The target is a lipoprotein from Algoriphagus; the sequence shown may be only one domain of it.

Target sequence: MKINYLVAFATMLVFSFSCQEKENPIQACGVENPVANLTWLNERVEELESTEFGRNYSYISEVLYQGQTLFMEGNCCPNCNSVFTYYDCQGNLFEDEIASTEVTENKLIWKSESSLCTVGE

The binder is a nanobody, a single antibody domain that usually grips its target through three loops, CDR1 to CDR3.

Starting nanobody sequence: QVQLQESGGGLVQAGGSLRLSCAGSGRWSSVENVAWFRQAPGKEREFVSSIQLGFGVTVYRDSVKGRFTIARDNAANAVYLQMNSLKPEDTAVYYCAAQVAFESDFYWGQGTQVTVSS

In silico complex, binder last:
Amino acid sequence: MKINYLVAFATMLVFSFSCQEKENPIQACGVENPVANLTWLNERVEELESTEFGRNYSYISEVLYQGQTLFMEGNCCPNCNSVFTYYDCQGNLFEDEIASTEVTENKLIWKSESSLCTVGE
Amino acid sequence: QVQLQESGGGLVQAGGSLRLSCAGSGRWSSVENVAWFRQAPGKEREFVSSIQLGFGVTVYRDSVKGRFTIARDNAANAVYLQMNSLKPEDTAVYYCAAQVAFESDFYWGQGTQVTVSS
């Protein structure tokens, strides 16, 4: 009459299976690879790729501002003033002034293959 | 106001190395970008490299890529340009320049001379 406890123990070991969930990187704006998967950003990148200035000098980074993901468009143009343009996840210009010390987690997400810039690292 | 002071220039043989320093003071917390420019006699000033102070994103002129490395030291309010494999064509006055948030103009240092002899 005590052999049934051994069968019950085997059943309880099956219940101890933990699903091993892989923790994947969190997507920006609810998507992975935003350049491919945010339509407005894909279109902006295509616009930049269509010009010599965009191919040579423009780049886009993902940044965090007060817990909010923004996309920062900059350039490495040798004779241009450096002006950063910020977009929200919906592609709206973020018109409030943002100091660079207020953004974190700057991650390059696009520059042209033919870019004259070296960005990051 | 932001004030910048360059140092570390000098005379070096081709193939040698120098490290330039740009020490910042004043409204440093408002600086978004620090860049190195250079100007040889009779030539226009040209961009060399920059670093964004918020996250350390760096940019290089193609002709110095692989030879020059820009870095920041947040504790020292400073930016450095490590220049390796120097060539006579790198001879110039090197300036650091800072771009403050919401301003279009650079604040400039006084420059430091780099001379590379063949």

Residues are numbered sequentially along each chain, not by an antibody scheme. All structures and binding effects described here were calculated, not measured, so whether any of these designs really binds is unknown.

The site on the target combined strand residues such as Tyr59, a cysteine-rich loop (Cys76 to Cys80), a short helical stretch at Ser100 and Thr101, and the chain's last residues, Leu116 to Gly120. It offered greasy patches beside exposed backbone and polar groups. In the starting model, the nanobody's CDR1 reached Ser82, Phe84 and the Ala99 to Thr101 stretch. CDR2 lay along Tyr59, Asn106 and the chain end, while CDR3 covered Glu97 to Ala99. Each edit below was made on the working design, meaning the best version so far.

### Val57 to Thr

Val57, in CDR2, packed against the target's Val119. The edit kept the side chain's size similar but made it partly polar. It was predicted to be severely damaging, and the working design stayed as it was. The variant gave no reliable model of the complex, so there were no new contacts to read. A likely reason is that a hydroxyl suited this greasy contact poorly.

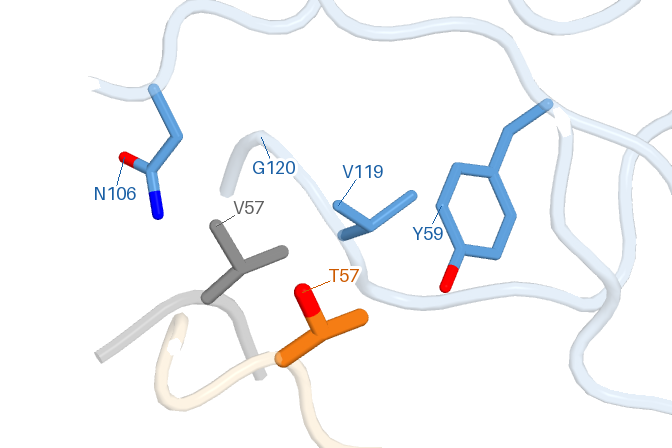
Val57 to Thr, with the old side chain in gray, the new one in orange and target residues Tyr59, Asn106, Val119 and Gly120 in blue. The close-ups each come from a single predicted structure, whose polar contacts are dashed; only those that persist from model to model count as bonds in the text.

### Asn33 to Lys

Asn33, in CDR1, hydrogen-bonded to the target's Ser82. The edit brought in a longer, positively charged side chain. Predicted binding was improved, and Lys33 was carried into the working design. The lysine hydrogen-bonded to the target backbone at Cys77 and Cys80. Elsewhere, binder Thr58 gained a hydrogen bond to the backbone of Thr118, and binder Val59 packed on Leu116. Lysine's greater length probably helped it reach the cysteine loop.

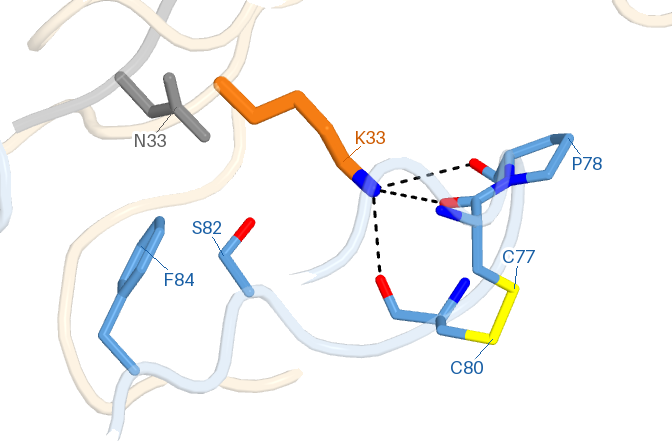
Asn33 to Lys, with target residues Cys77, Pro78, Cys80, Ser82 and Phe84.

### Phe55 to Asn

Phe55, in CDR2, was packed among five target residues: Met72, Phe84, Ser100, Val103 and Asn106. The edit replaced its aromatic ring with a small polar group. Predicted binding was drastically reduced, and the edit was dropped. No trustworthy complex was modelled. Asparagine presumably could not replace so much greasy surface.

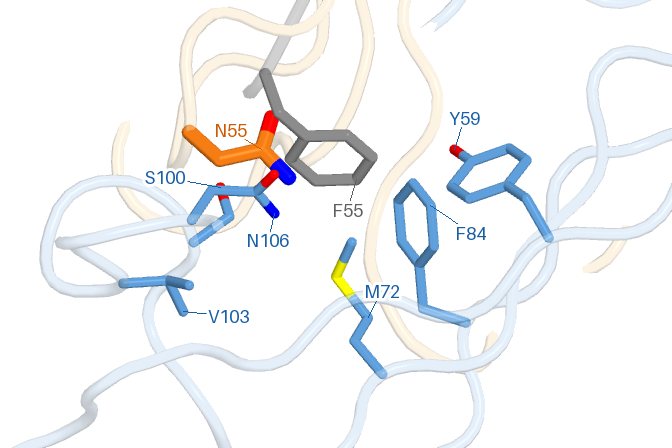
Phe55 to Asn, with target residues Tyr59, Met72, Phe84, Ser100, Val103 and Asn106.

### Phe106 to Asp

Phe106, in CDR3, had no lasting contact with the target. The edit exchanged an aromatic side chain for a negatively charged one. It was nonetheless predicted to be highly damaging, and the working design was kept. The model of the complex was unreliable, and the earlier contacts do not explain the loss. One possibility is that the aromatic residue supported the nanobody's own loop.

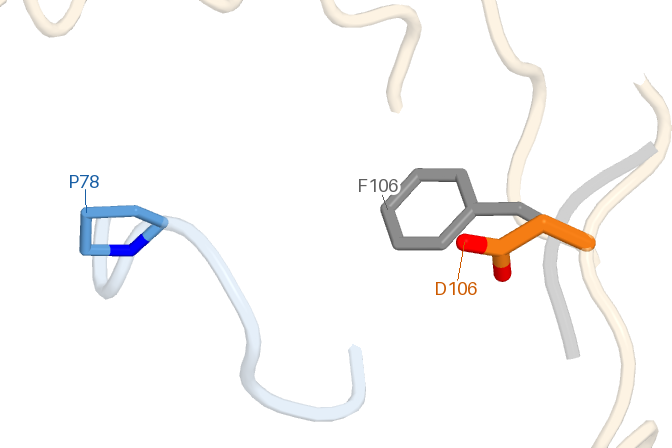
Phe106 to Asp, laid onto the earlier design's pose, with target residue Pro78.

### Leu53 to Trp

Leu53, in CDR2, made only a marginal contact with the target's Thr101. The edit put a much larger aromatic side chain there. It was predicted to be tolerated, with binding essentially unchanged, and was not carried forward. Trp53 formed no stable contact, though binder Glu32 gained a hydrogen bond to Ser100. The position probably sat too far out for size alone to matter.

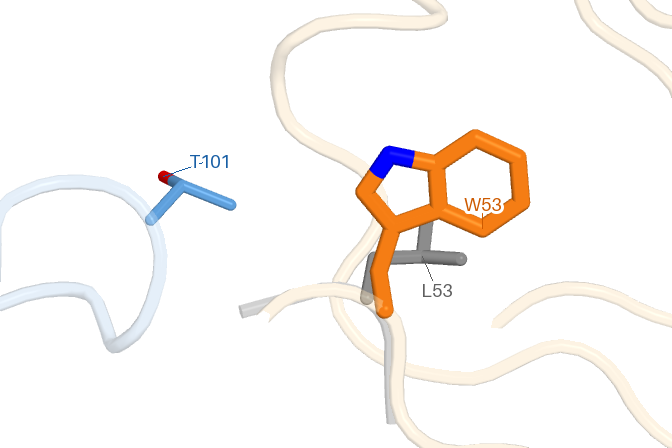
Leu53 to Trp, with target residue Thr101.

### Glu32 to Pro

Glu32, in CDR1, packed on the target's Phe84 and Ala99 and hydrogen-bonded to the backbone of Ser100. The edit removed the charged side chain and introduced a rigid residue. Predicted binding fell sharply, so Glu32 stayed. No dependable pose emerged. Proline's side chain cannot form the lost hydrogen bond, which probably contributed.

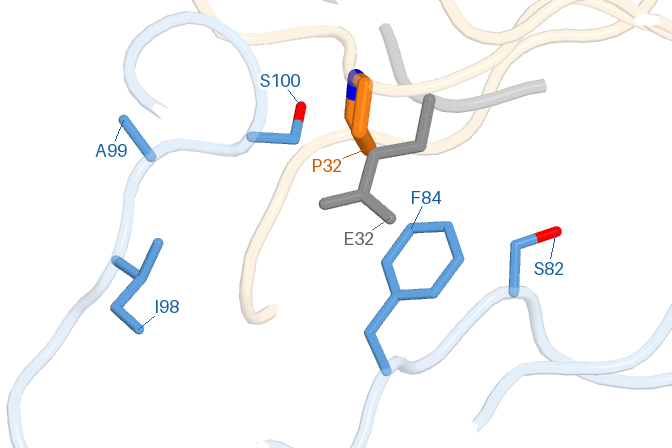
Glu32 to Pro, with target residues Ser82, Phe84, Ile98, Ala99 and Ser100.

### Lys33 to Phe

This edit returned to position 33, where Lys33 was hydrogen-bonded to the target backbone at Cys77 and Cys80. It replaced the charged chain with an aromatic ring. The change was predicted to be very damaging, and the lysine was retained. The complex could not be modelled with confidence. Phenylalanine's side chain cannot hydrogen-bond to those backbone groups, a plausible cause of the loss.

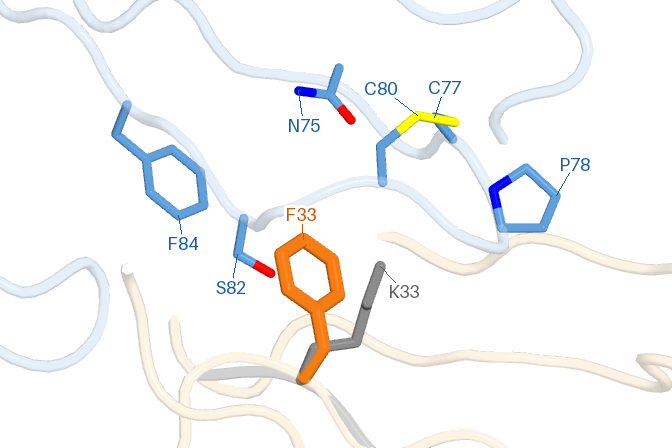
Lys33 to Phe, laid onto the earlier design's pose, with target residues Asn75, Cys77, Pro78, Cys80, Ser82 and Phe84.

### Gln52 to Met

Gln52, in CDR2, hydrogen-bonded to the target's Tyr59 and to the backbone of Asn75, and also packed on Tyr59 and Phe84. The edit kept a similar length but removed the polar amide. Predicted binding was reduced, and the working design did not change. Met52 kept only the packing on Phe84. The lost hydrogen bonds are the likeliest reason.

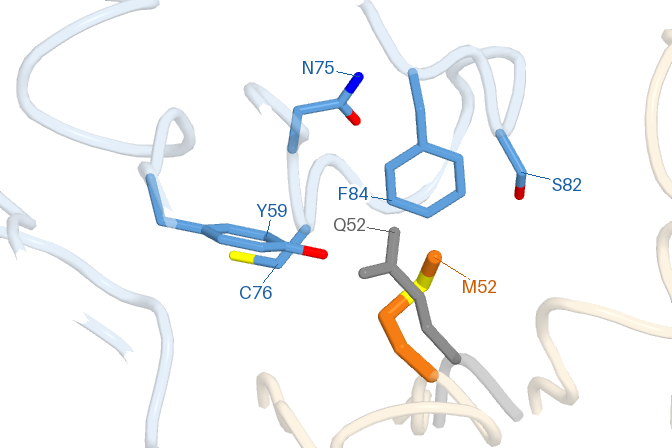
Gln52 to Met, with target residues Tyr59, Asn75, Cys76, Ser82 and Phe84.

### Val59 to Gln

Val59, at the end of CDR2, packed on the target's Cys76 and Leu116. The edit made this greasy side chain longer and polar. It was predicted to be severely damaging, and Val59 was kept. The variant yielded no convincing complex. A polar amide was probably a poor match for this greasy surface.

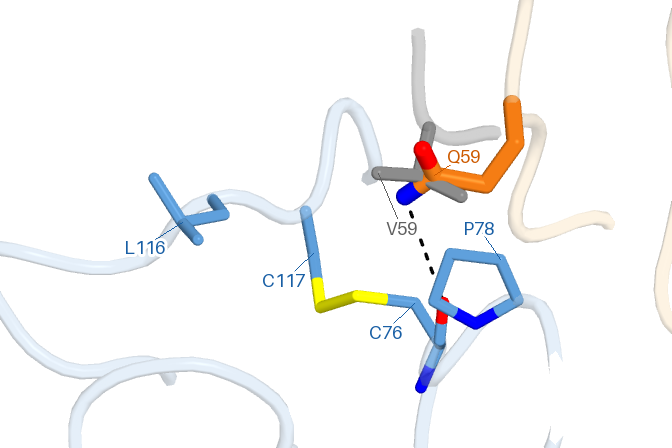
Val59 to Gln, with target residues Cys76, Pro78, Leu116 and Cys117.

### Gly56 to Arg

Gly56, in CDR2, paired backbone to backbone with the target's Gly120. The edit added a long, positively charged side chain where there had been none. It was predicted to be advantageous, and Arg56 joined the working design. The backbone pairing survived, and the new side chain packed on Gly120 and Glu121. Binder Glu32 also gained a hydrogen bond to Ser100. Arginine's charge, opposite to that of Glu121, may have helped.

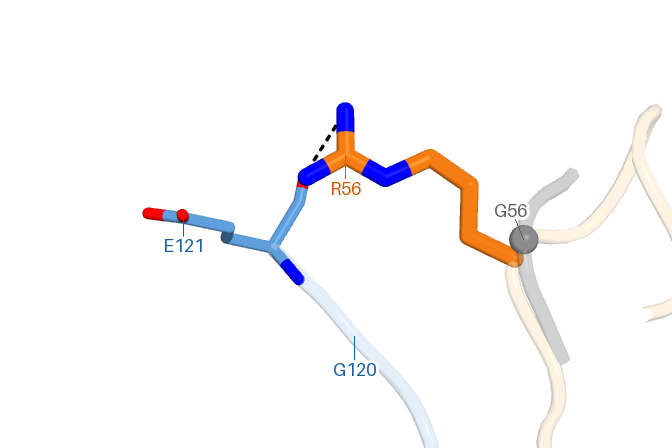
Gly56 to Arg, with target residues Gly120 and Glu121.

### Glu32 to Arg

Glu32 now packed on the target's Phe84 and Ser100, and hydrogen-bonded to both the side chain and the backbone of Ser100. The edit reversed its charge. Predicted binding dropped steeply, and the glutamate remained. Again the variant had no reliable pose. The reversed charge was probably unsuited to this spot, although Arg32 left no contacts to confirm that.

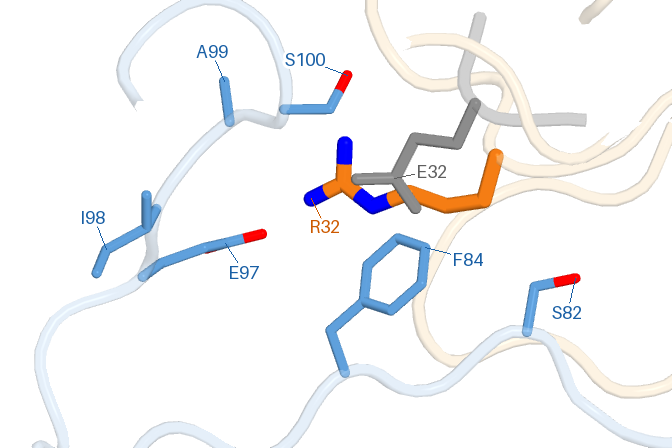
Glu32 to Arg, with target residues Ser82, Phe84, Glu97, Ile98, Ala99 and Ser100.

### Thr58 to Ser

Thr58, in CDR2, paired backbone to backbone with the target's Thr118, and its side chain hydrogen-bonded to that residue's backbone as well. The edit kept the hydroxyl but removed a methyl group. Predicted binding was greatly improved, and Ser58 entered the working design. The backbone pairing remained, while the side-chain bond disappeared. Elsewhere, the backbone of binder Gly54 bonded to Asn106 and binder Val59 packed on Pro78, but binder Gln99 lost its hydrogen bonds to Asn81 and the backbone of Ser82. This mixed exchange does not account for so large a gain; the smaller side chain may have let CDR2 settle better.

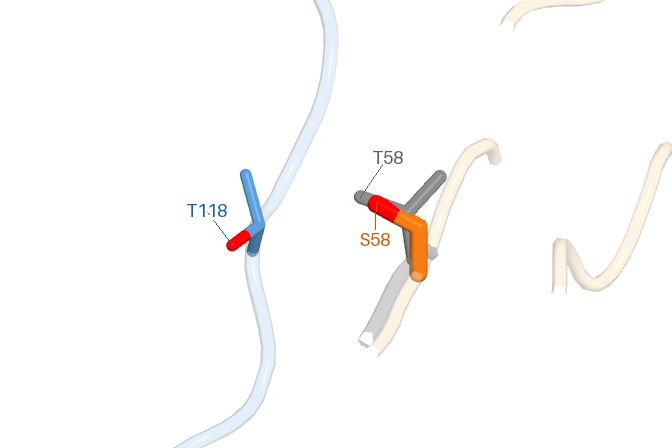
Thr58 to Ser, with target residue Thr118.

### Val57 to Ile

Val57 now packed on the target's Tyr59 and Cys117. This edit kept the side chain greasy but made it slightly larger. Predicted binding was reduced, and valine was kept. Yet Ile57 touched more of the target, adding Leu108 and Val119, and binder Tyr60 packed on Thr118. The contacts therefore do not explain the loss, though the extra bulk may have fitted at some cost.

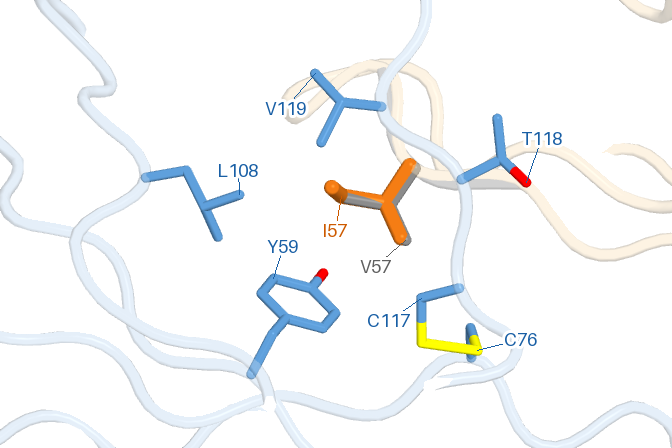
Val57 to Ile, with target residues Tyr59, Cys76, Leu108, Cys117, Thr118 and Val119.

### Ser29 to Asn

Ser29, in CDR1, sat at the rim, with only a weak contact to the target's Thr101. The edit substituted a somewhat larger polar side chain. Predicted binding was practically unchanged, and the working design stood. Asn29 made the same faint contact, which fits a position with little influence.

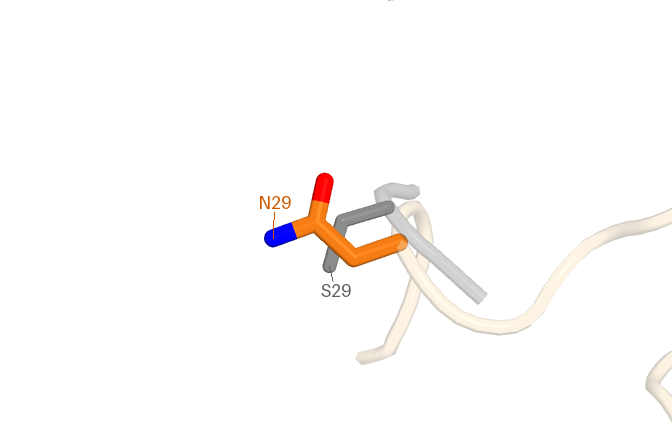
Ser29 to Asn, with no target residue close enough to be drawn.

### Gln52 to Tyr

Gln52 now hydrogen-bonded to the target's Tyr59 and Ser82 and to the backbone of Asn75, and packed on Phe84. The edit introduced a bulky aromatic side chain that still carried a hydroxyl. It was predicted to be strongly damaging, and glutamine was kept. Tyr52 held the bond to Asn75 and packed on Ser82 and Phe84, but the bonds to Tyr59 and Ser82 were gone. Binder Gly54 also lost its bond to Asn106, and binder Phe55 its packing on Tyr59 and Ser61. The larger ring probably disturbed its neighbors.

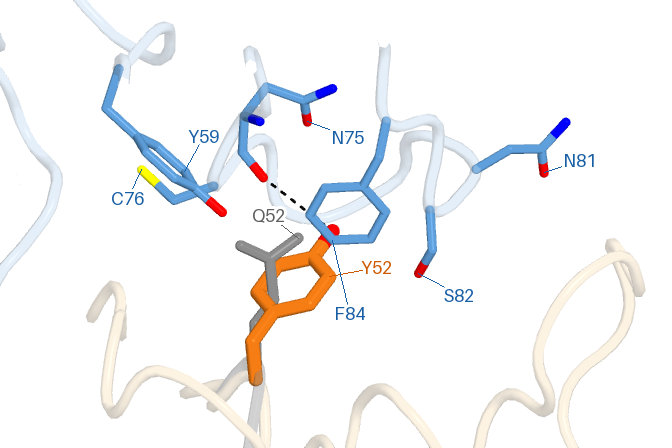
Gln52 to Tyr, with target residues Tyr59, Asn75, Cys76, Asn81, Ser82 and Phe84.

### Gly54 to Trp

Gly54, in CDR2, had a backbone hydrogen bond to the target's Asn106. The edit gave this bare position the largest natural side chain. It was predicted to be tolerated, with no clear change in binding, and was not adopted. Trp54 packed on Ser100 and Thr101, and binder Gln99 regained a bond to the backbone of Ser82. In exchange, the Asn106 bond vanished, Glu32 lost its packing on Ser100 and its bond to that residue's backbone, and Phe55 lost Tyr59. Gains and losses may roughly have cancelled.

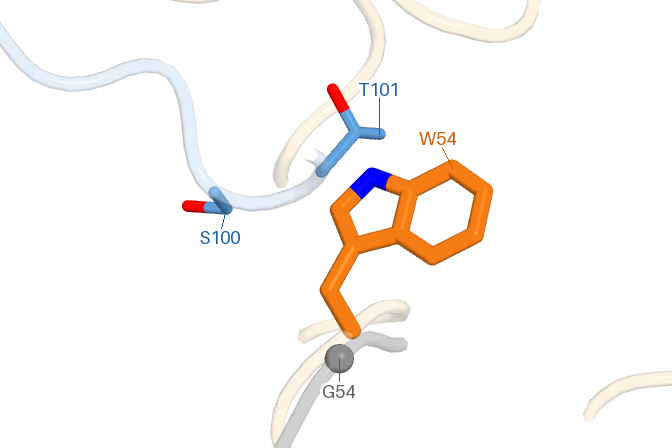
Gly54 to Trp, with target residues Ser100 and Thr101.

### Ser58 to Tyr

Ser58 paired backbone to backbone with the target's Thr118. The edit placed a large aromatic side chain on the same backbone. Predicted binding was reduced, and serine stayed. The pairing persisted, and Tyr58 packed on Thr118 and Gly120. However, binder Phe55 lost Tyr59 and Ser61, and binder Val59 lost Pro78. The added bulk probably cost more nearby than it gained.

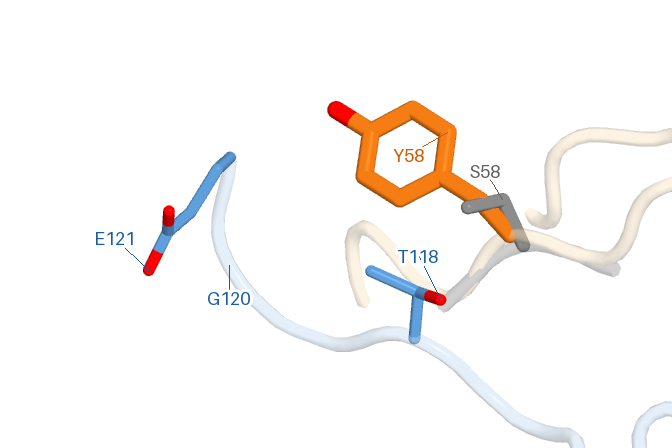
Ser58 to Tyr, with target residues Thr118, Gly120 and Glu121.

### The final design

The best design overall was the starting nanobody with three edits: Asn33 to Lys, Gly56 to Arg and Thr58 to Ser. Its predicted binding was much better than the starting design's, and its modelled interface was confident.

Final nanobody sequence: QVQLQESGGGLVQAGGSLRLSCAGSGRWSSVEKVAWFRQAPGKEREFVSSIQLGFRVSVYRDSVKGRFTIARDNAANAVYLQMNSLKPEDTAVYYCAAQVAFESDFYWGQGTQVTVSS

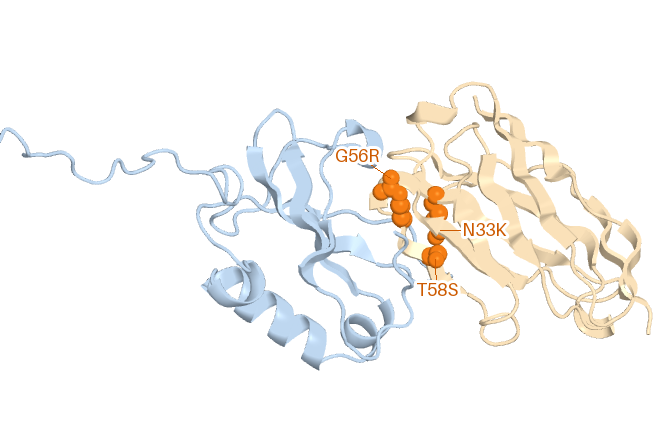
The whole final complex, with the target in pale blue, the binder in pale orange and the side chains that differ from the start as orange spheres.

### What this target wants from a binder

The predictions favor a CDR2 that lies close against the target, with greasy and polar side chains each in their place. Position 55 calls for a large aromatic residue: Phe55 filled a broad pocket lined by Tyr59, Met72, Phe84 and Val103, and asparagine failed there. Positions 57 and 59 favor valine. Polar replacements were badly predicted at both, and even the slightly larger isoleucine was worse at 57.

Position 52 favors glutamine, which bonded to Tyr59, Ser82 and the Asn75 backbone; neither greasy methionine nor bulky tyrosine replaced it. Position 58 favors a small side chain, with serine predicted better than threonine or tyrosine, though the contacts do not fully show why. At 56, arginine beat glycine, perhaps because of nearby Glu121, but its packing there was absent from the final model.

In CDR1, the predictions favor lysine at 33, where it can bond to the backbone of the cysteine loop, and glutamate at 32, facing Ser100. Proline and arginine both failed at 32. Positions 29, 53 and 54 accepted the single edit tried at each, without benefit.

The predictions warn against polar groups on the greasy patches, against extra bulk at 52 and 58, and against assuming that more contacts mean better binding. They also advise caution at Phe106, which mattered in the model without touching the target steadily.